Student: The target is a zinc/iron-chelating domain-containing protein from Hyphomicrobiales, or possibly one domain of it.

Target sequence: MKWVEAVPVDSKPCGACSLCCKLFDIDWLEAPKPAGKWCPHCKPGAGCKIWQSLPSRCATYYCVWRLDPDLAPIWRPDVARFILSHAHEEAPLAVLVDPAFPDAHRREPYARMLAETARGILEGRGSTLVVFVGQKRTLLFPDAEIPIPDGVQLHEIRIEAQTGAGGRFWRPTFPNH

Starting minibinder: MFTEEEKAKISKEMRELVEELKKKYSPKEVRNILVAMKKELSKQNPEDAEFFFVLYLTLLSMV

This is the structural model for those sequences.
Amino acid sequence: MKWVEAVPVDSKPCGACSLCCKLFDIDWLEAPKPAGKWCPHCKPGAGCKIWQSLPSRCATYYCVWRLDPDLAPIWRPDVARFILSHAHEEAPLAVLVDPAFPDAHRREPYARMLAETARGILEGRGSTLVVFVGQKRTLLFPDAEIPIPDGVQLHEIRIEAQTGAGGRFWRPTFPNH
Amino acid sequence: MFTEEEKAKISKEMRELVEELKKKYSPKEVRNILVAMKKELSKQNPEDAEFFFVLYLTLLSMV
């Protein structure tokens, strides 16, 4: 997943968190780094070894935890084991889960809050949250997680509202299905 | 504590506000406004802090 530049917000330091160095594709280095593997310049837990010459795209990235000064420490990515990102190229709000902890987003309070966020996005748009665990992509609905087939681009997915016994819900239609 | 009807009204009004803010301000400025609004609303209404955090994430996805 490619890195999209965000306008810097200097409200919180990363502290010991370096999880974005693991979870993003970093293709602007001499050797491209795939999502899910540690950047060779990162000392996990200590930070970037090239901090004095940090690439501008790394320097301008802000996760939701850093963007919000009042967000509780349980939302720091190295605690939650996932990143909330507003600057994801493919999705307006993305959940990047550490592959070593593939269920991290399914624990409370994260699960209920992500489900409610997905509902809010669905009610206002024809999209929802996308969860990334390594190379696996999943659409998050309030009541379901539905894998995105390999090769399907997000803009090809249609999401339709439906009414059932429990009220309104949403389901995707994939191309070639 | 806000009722479900009041929450729905707040959500609708805030979505409309974000669309207007996007016409006048850069993405960074809009995000900073949203953080400030979420902080103040949560401070004034601590019983609804989870609602305002969810709303904030929803609105952030629009920017």
């Amino acid at each position: 997943m490619k890195w999209v530049e965000a306008v810097p917000v200097d409200s919180k330091p990363c502290g010991a968190c370096s999880l974005c160095c693991k979870l993003f594709d970093i293709d602007w280095l001499e050797a491209p780094k795939p999502a899910g593997k540690w950047c060779p310049h990162c000392k996990p837990g200590a930070g970037c070894k090239i901090w004095q010459s940090l690439p501008s795209r790394c320097a301008t990235y802000y996760c939701v935890w850093r963007l919000d000064p009042d967000l509780a420490p349980i939302w720091r990515p190295d605690v939650a084991r996932f990143i909330l990102s507003h600057a994801h190229e493919e999705a307006p709000l993305a959940v990047l889960v550490d592959p070593a902890f593939p269920d991290a987003h399914r624990r409370e309070p994260y699960a209920r809050m992500l489900a409610e966020t997905a509902r809010g996005i669905l009610e206002g748009r024809g999209s929802t949250l996308v969860v990334f665990v390594g190379q696996k992509r999943t659409l998050l609905f309030p009541d379901a997680e539905i894998p995105i087939p390999d090769g399907v681009q997000l803009h090809e997915i249609r999401i339709e509202a439906q009414t059932g016994a429990g009220g309104r819900f949403w389901r995707p239609t994939f191309p070639n299905h | 504590m806000f009722t479900e009807e009041e929450k729905a009204k707040i959500s609708k009004e805030m979505r409309e506000l974000v669309e207007e803010l996007k016409k006048k301000y850069s993405p960074k400025e809009v995000r900073n406004i949203l953080v400030a609004m979420k902080k103040e609303l949560s401070k004034q209404n601590p019983e609804d802090a989870e609602f305002f955090f969810v709303l904030y994430l929803t609105l952030l996805s629009m920017v």

Tutor: Every structure and outcome here is computed, and none comes from a binding measurement.

Student: Suppose I say that Arg15Ser in the binder would impair recognition of the target. True?

Tutor: Not true; predicted recognition stays steady. Arg15, in the binder's first helix, hydrogen-bonds to the backbone of the target's Gly120. The much shorter serine makes no lasting contact, so that bond seems dispensable. The starting design remains the current lead.

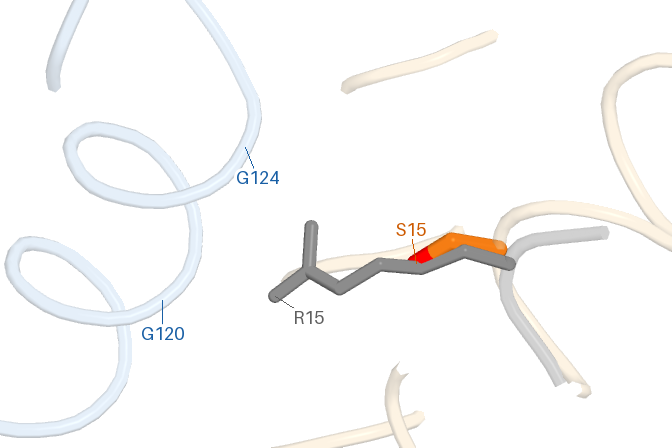
Arg15Ser near the target's Gly120 and Gly124, with the old side chain gray, the new one orange and target residues blue. These views use one predicted model apiece and draw its polar contacts as dashes; the discussion ignores those that don't recur across predictions.

Student: Were the binder to carry Lys28Asn, Val35Leu and Thr58Ser, how would it fare?

Tutor: Likely better, and this variant becomes the current lead. In the second helix, Lys28 lies against the target's Val7, whereas asparagine only grazes nearby residues. The longer Leu35 shifts its contact from the target's Leu67 to Asp68. In the third helix, Ser58 stays against the target's Gly120 but gives up threonine's contact with Ile121. The binder's Arg15 also trades its hydrogen bond for contact with the target's Gly124. The fit may be easier, but no single edit can take the credit.

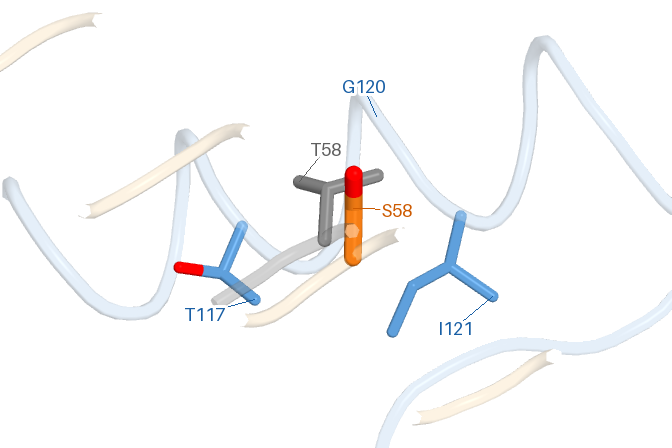
Thr58Ser beside the target's Thr117, Gly120 and Ile121.

Student: Should Leu35Ile and Leu60Phe go into an affinity-maturation round?

Tutor: No; they seem to undermine predicted binding severely. Ile35 loses leucine's contact with the target's Asp68 and only brushes Leu67. In the third helix, Leu60 hardly reaches the target, while phenylalanine presses against its His86. The binder's Arg31 loses its own contact with that histidine, so the bulky ring may be displacing a useful neighbor.

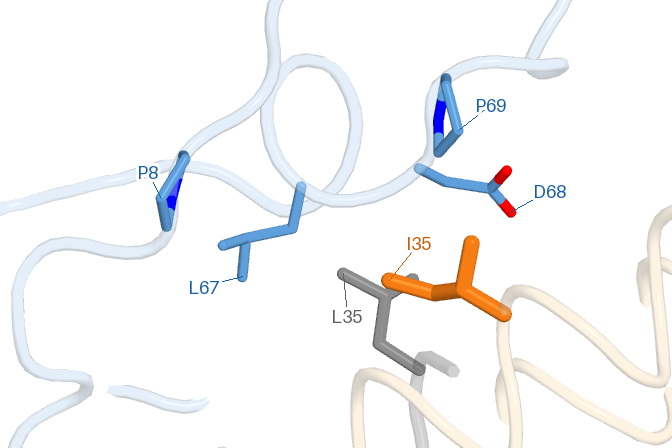
Leu35Ile near the target's Leu67, Asp68 and Pro69.

Student: Would Lys39Tyr with Phe53Met be a gain or a loss for binding?

Tutor: A large predicted loss. In the current lead, Lys39 of the second helix forms a salt bridge with the target's Asp10. Tyrosine rests against Asp70 instead, with no positive charge to offer. In the third helix, Met53 reaches the same hydrophobic target residues as phenylalanine: Leu71, Trp75 and Met113. The lost charge could matter, as could replacing a rigid ring with a flexible chain.

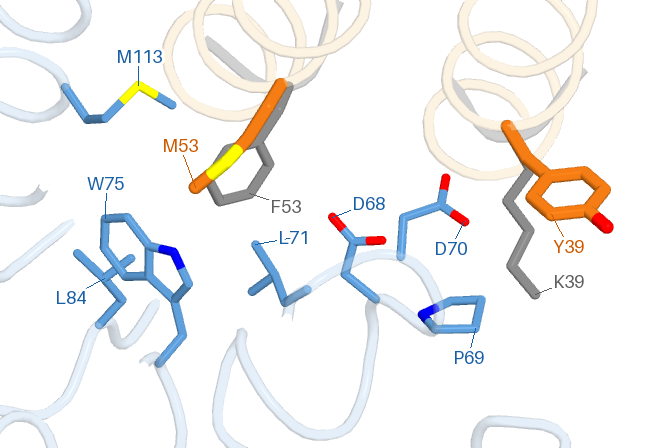
Phe53Met and Lys39Tyr with the target's Asp70, Leu71, Trp75 and Met113.

Student: Pro27Arg with Tyr56Ser would impair recognition. Is that true?

Tutor: No; recognition is expected to stay about level. Pro27, in the second helix, has no stable target contact, and arginine only skims the target's Val4 and His86. Tyr56, in the third helix, just brushes the target's Val64, and serine loses even that. Both positions appear peripheral here, and the current lead stays.

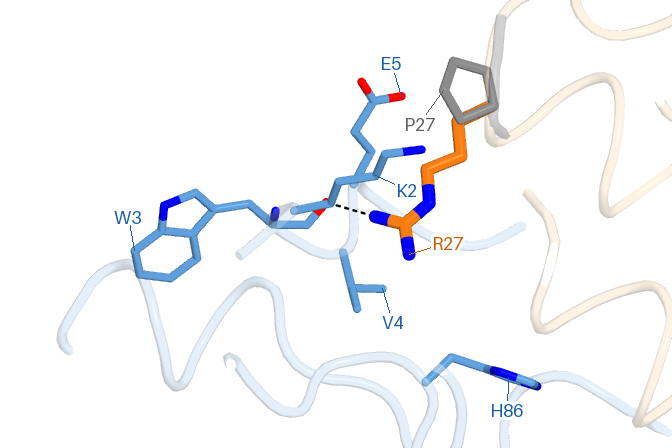
Pro27Arg near the target's Val4 and His86, with the old binder laid onto the new pose.

Student: How would a binder carrying Lys43Arg compare with the current lead?

Tutor: Likely on par. Neither side chain at this second-helix position engages the target consistently, and the positive charge is preserved. The edit is not carried forward.

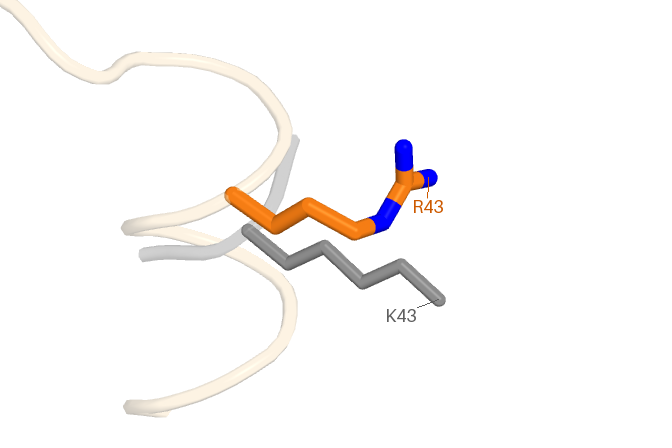
Lys43Arg, with no target residue close enough to be drawn.

Student: Do Glu19Ser and Leu35Ile belong in the maturation round?

Tutor: They are optional, as predicted binding seems unaffected, and the current lead keeps Glu19 and Leu35. Glu19, in the first helix, only grazes the target's Arg125, so serine gives up little. Ile35 settles against the target's Leu67 in place of Asp68, which the binder's Tyr56 now contacts. Since isoleucine is tolerated here, suspicion for the earlier drop falls on Leu60Phe, though that edit is not isolated.

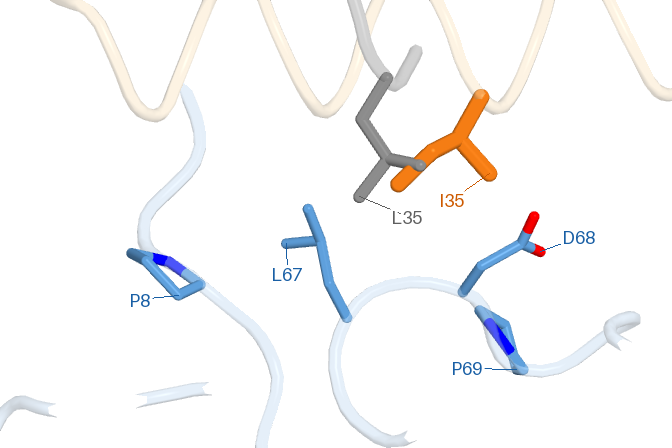
Leu35Ile beside the target's Leu67 and Asp68.

Student: Is Phe53Met on its own a gain or a loss?

Tutor: A predicted loss. Methionine keeps the target's Leu71 and Met113 but loses Trp75. Nearby, the binder's Val54 parts from the target's Thr117, and the binder's Leu57 from Leu84. Methionine fares worse here and in the paired variant, where it does reach Trp75, so the ring's shape probably matters more than any one contact. The larger drop for the pair suggests that Lys39Tyr adds its own cost.

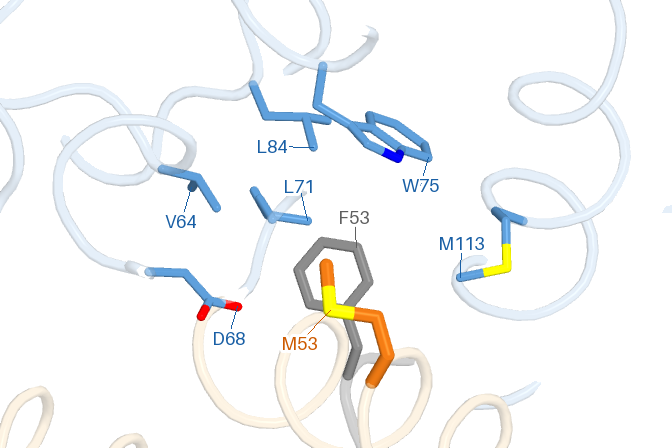
Phe53Met among the target's Leu71, Trp75, Leu84 and Met113.

Student: My claim is that Arg31Glu with Met62Ser would impair recognition. True?

Tutor: True, recognition is predicted to suffer. Arg31, in the second helix, lies against the target's His86, whereas the shorter, oppositely charged glutamate makes only glancing contacts. Met62, at the end of the third helix, merely brushes the target's Arg125, and serine lets go of it. Arg31 has more to lose, making it the likelier cause.

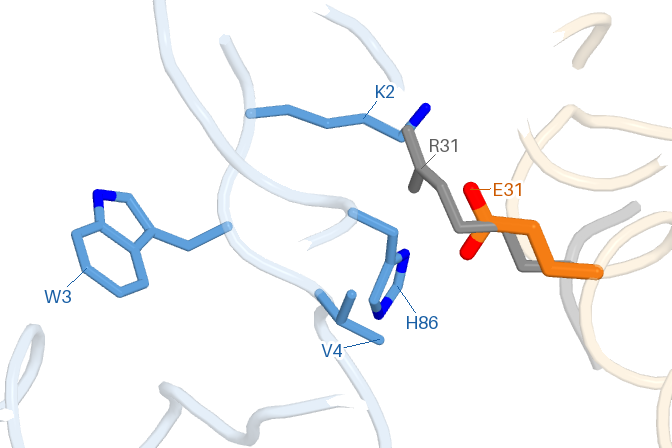
Arg31Glu near the target's Lys2, Val4 and His86.

Student: Were the binder to carry Lys12Glu and Glu16Asp, how would it compare?

Tutor: Likely better, and both edits enter the current lead. Neither first-helix position holds a target contact before or after. Elsewhere, the binder's Asn32 gains a hydrogen bond to the backbone of the target's Ala6. The more negative surface might influence the pose, but the contacts at the edited sites do not explain the gain.

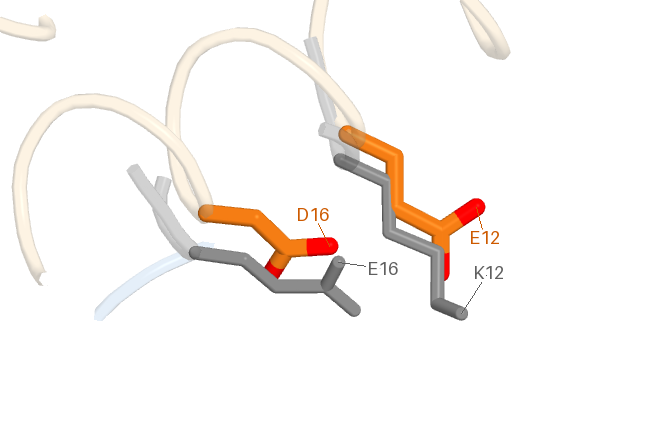
Lys12Glu and Glu16Asp, with no target residue near enough to be drawn.

Student: Should Glu29Met, Val54Ala and Ser58Arg go forward for maturation?

Tutor: No; the predicted outcome is far worse, and the binder cannot be placed reliably on the target. In the current lead, Glu29 of the second helix touches the target's Trp3, Val54 nestles among its Met113, Glu116 and Thr117, and Ser58 faces its Gly120. Alanine could leave a gap and arginine could crowd that close approach, but without a trustworthy structure these are guesses.

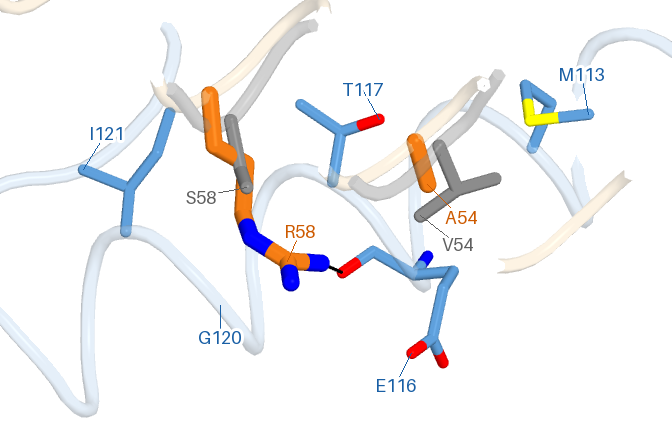
Ser58Arg and Val54Ala with the target's Met113, Glu116, Thr117 and Gly120.

Student: Would Val54Ile with Leu57Thr be a gain or a loss?

Tutor: A heavy loss in the predictions. Ile54 keeps the target's Met113 and Glu116 but loses Thr117. Leu57, a turn further along the third helix, reaches the target's Val64, Leu84 and Thr117; threonine keeps only Thr117 and picks up Leu93. A shorter, polar side chain plausibly underfills this hydrophobic patch, though the larger Ile54 may contribute. The second helix also rearranges its contacts, with Arg31 leaving the target's His86 and Leu35 leaving Asp68.

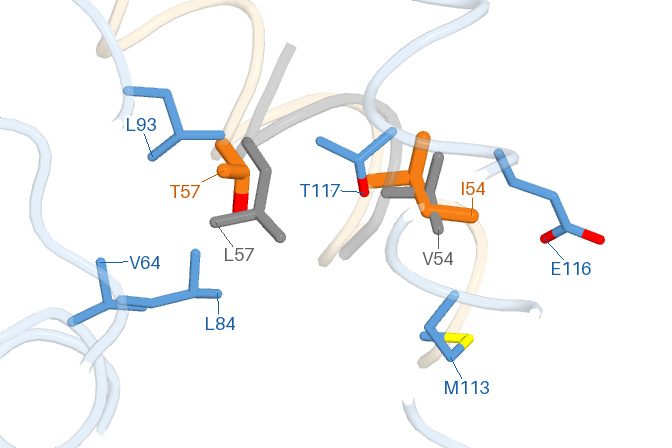
Leu57Thr and Val54Ile with the target's Val64, Leu84, Leu93, Met113 and Thr117.

Student: True or not: Lys39Arg would impair recognition?

Tutor: Not true; recognition is predicted to improve, and this variant becomes the current lead. Lysine pairs with the target's Asp10. Arginine instead forms a salt bridge with Asp70 and lies along both Pro69 and Asp70, although the binder's Asn32 loses its hydrogen bond. The broad, charged end of arginine appears to suit this acidic loop. Tyrosine also reaches Asp70 but cannot form that salt bridge.

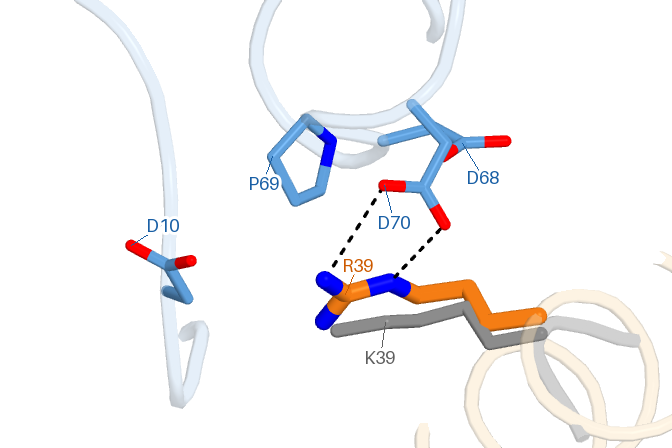
Lys39Arg with the target's Asp10, Pro69 and Asp70.

Student: How would the binder fare with Arg15Asn, Asn28Asp and Ser58Pro?

Tutor: Likely far worse than the current lead. Asn15 loses arginine's contact with the target's Gly124, while Asp28 goes from asparagine's glancing contacts to resting on Trp3. Pro58 adds the target's Thr117 and Ile121 to Gly120, yet the binder's Arg39 loses its salt bridge with Asp70. Proline lacks the backbone hydrogen that holds a helix together, so it may distort the binder despite touching more of the target.

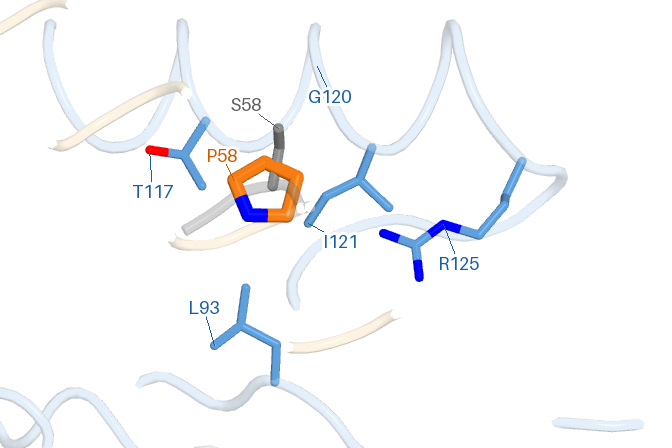
Ser58Pro beside the target's Thr117, Gly120 and Ile121.

Student: Should Arg15Asn and Ser58Pro go into the round, leaving Asn28 alone?

Tutor: No; predicted binding is again far poorer. No dependable placement emerges, so nothing can be said of what replaces the contacts with the target's Gly124 and Gly120. The drop evidently does not require Asn28Asp. Since the starting design tolerates serine at position 15, proline is the stronger suspect.

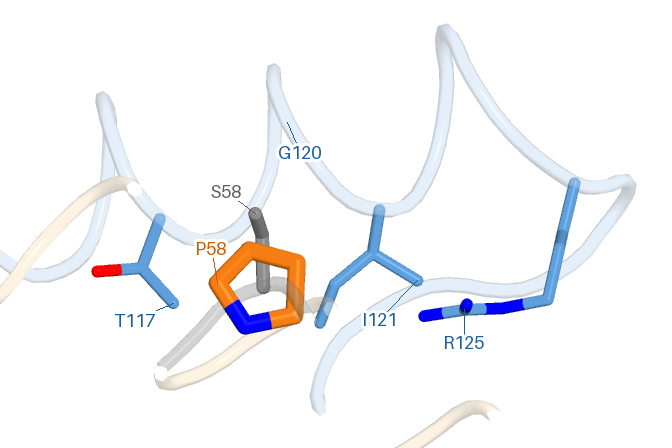
Ser58Pro with the target's Thr117, Gly120 and Ile121.

Student: Would Glu50Arg with Phe53Tyr be a gain or a loss?

Tutor: A large predicted loss. Glu50, in the third helix, forms a salt bridge with the target's Arg112 and touches Met113. Arginine finds a new partner in Glu116 but puts positive charge beside Arg112. Tyr53 keeps the target's Leu71 and Met113 while losing Trp75, and the binder's Val54 loses Met113 and Thr117. Charge repulsion and a hydroxyl in a hydrophobic site could both contribute.

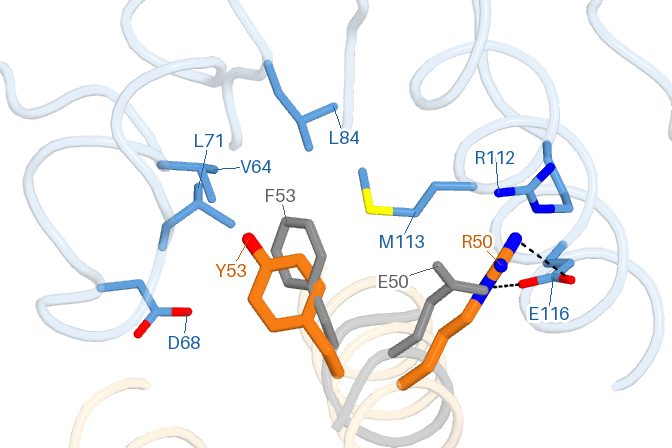
Phe53Tyr and Glu50Arg with the target's Leu71, Arg112, Met113 and Glu116.

Student: Which design is best overall?

Tutor: The one carrying Lys12Glu, Glu16Asp, Lys28Asn, Val35Leu, Lys39Arg and Thr58Ser. It is predicted to bind far better than the start, with a confidently modelled interface.

Its sequence is: MFTEEEKAKISEEMRDLVEELKKKYSPNEVRNILLAMKRELSKQNPEDAEFFFVLYLSLLSMV

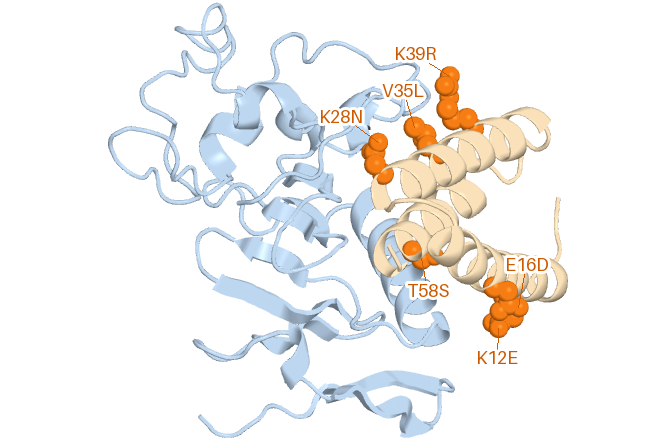
The whole final complex, with the target pale blue, the binder pale orange and side chains that differ from the start as orange spheres.

Student: So what does this target want from a binder?

Tutor: The predictions favor a hydrophobic face on the binder's third helix: Phe53 against the target's Leu71, Trp75 and Met113, Val54 against Met113, Glu116 and Thr117, and Leu57 against Val64, Leu84, Leu93 and Thr117. Small Ser58 and Ser61 sit against the target's Gly120 and Ile121.

Around that core they favor complementary charges, with the binder's Glu50 meeting the target's Arg112, and its Lys38 and Arg39 meeting Asp68 and Asp70. The binder's Arg31 rests on the target's His86, and leucine or isoleucine suits position 35 near Leu67.

They disfavor methionine at binder position 53. On the weaker evidence of combined edits, they also argue against tyrosine at 39 or 53, reversed charges at 31 or 50, resizing Val54, threonine at 57, proline or arginine at 58, and phenylalanine at 60.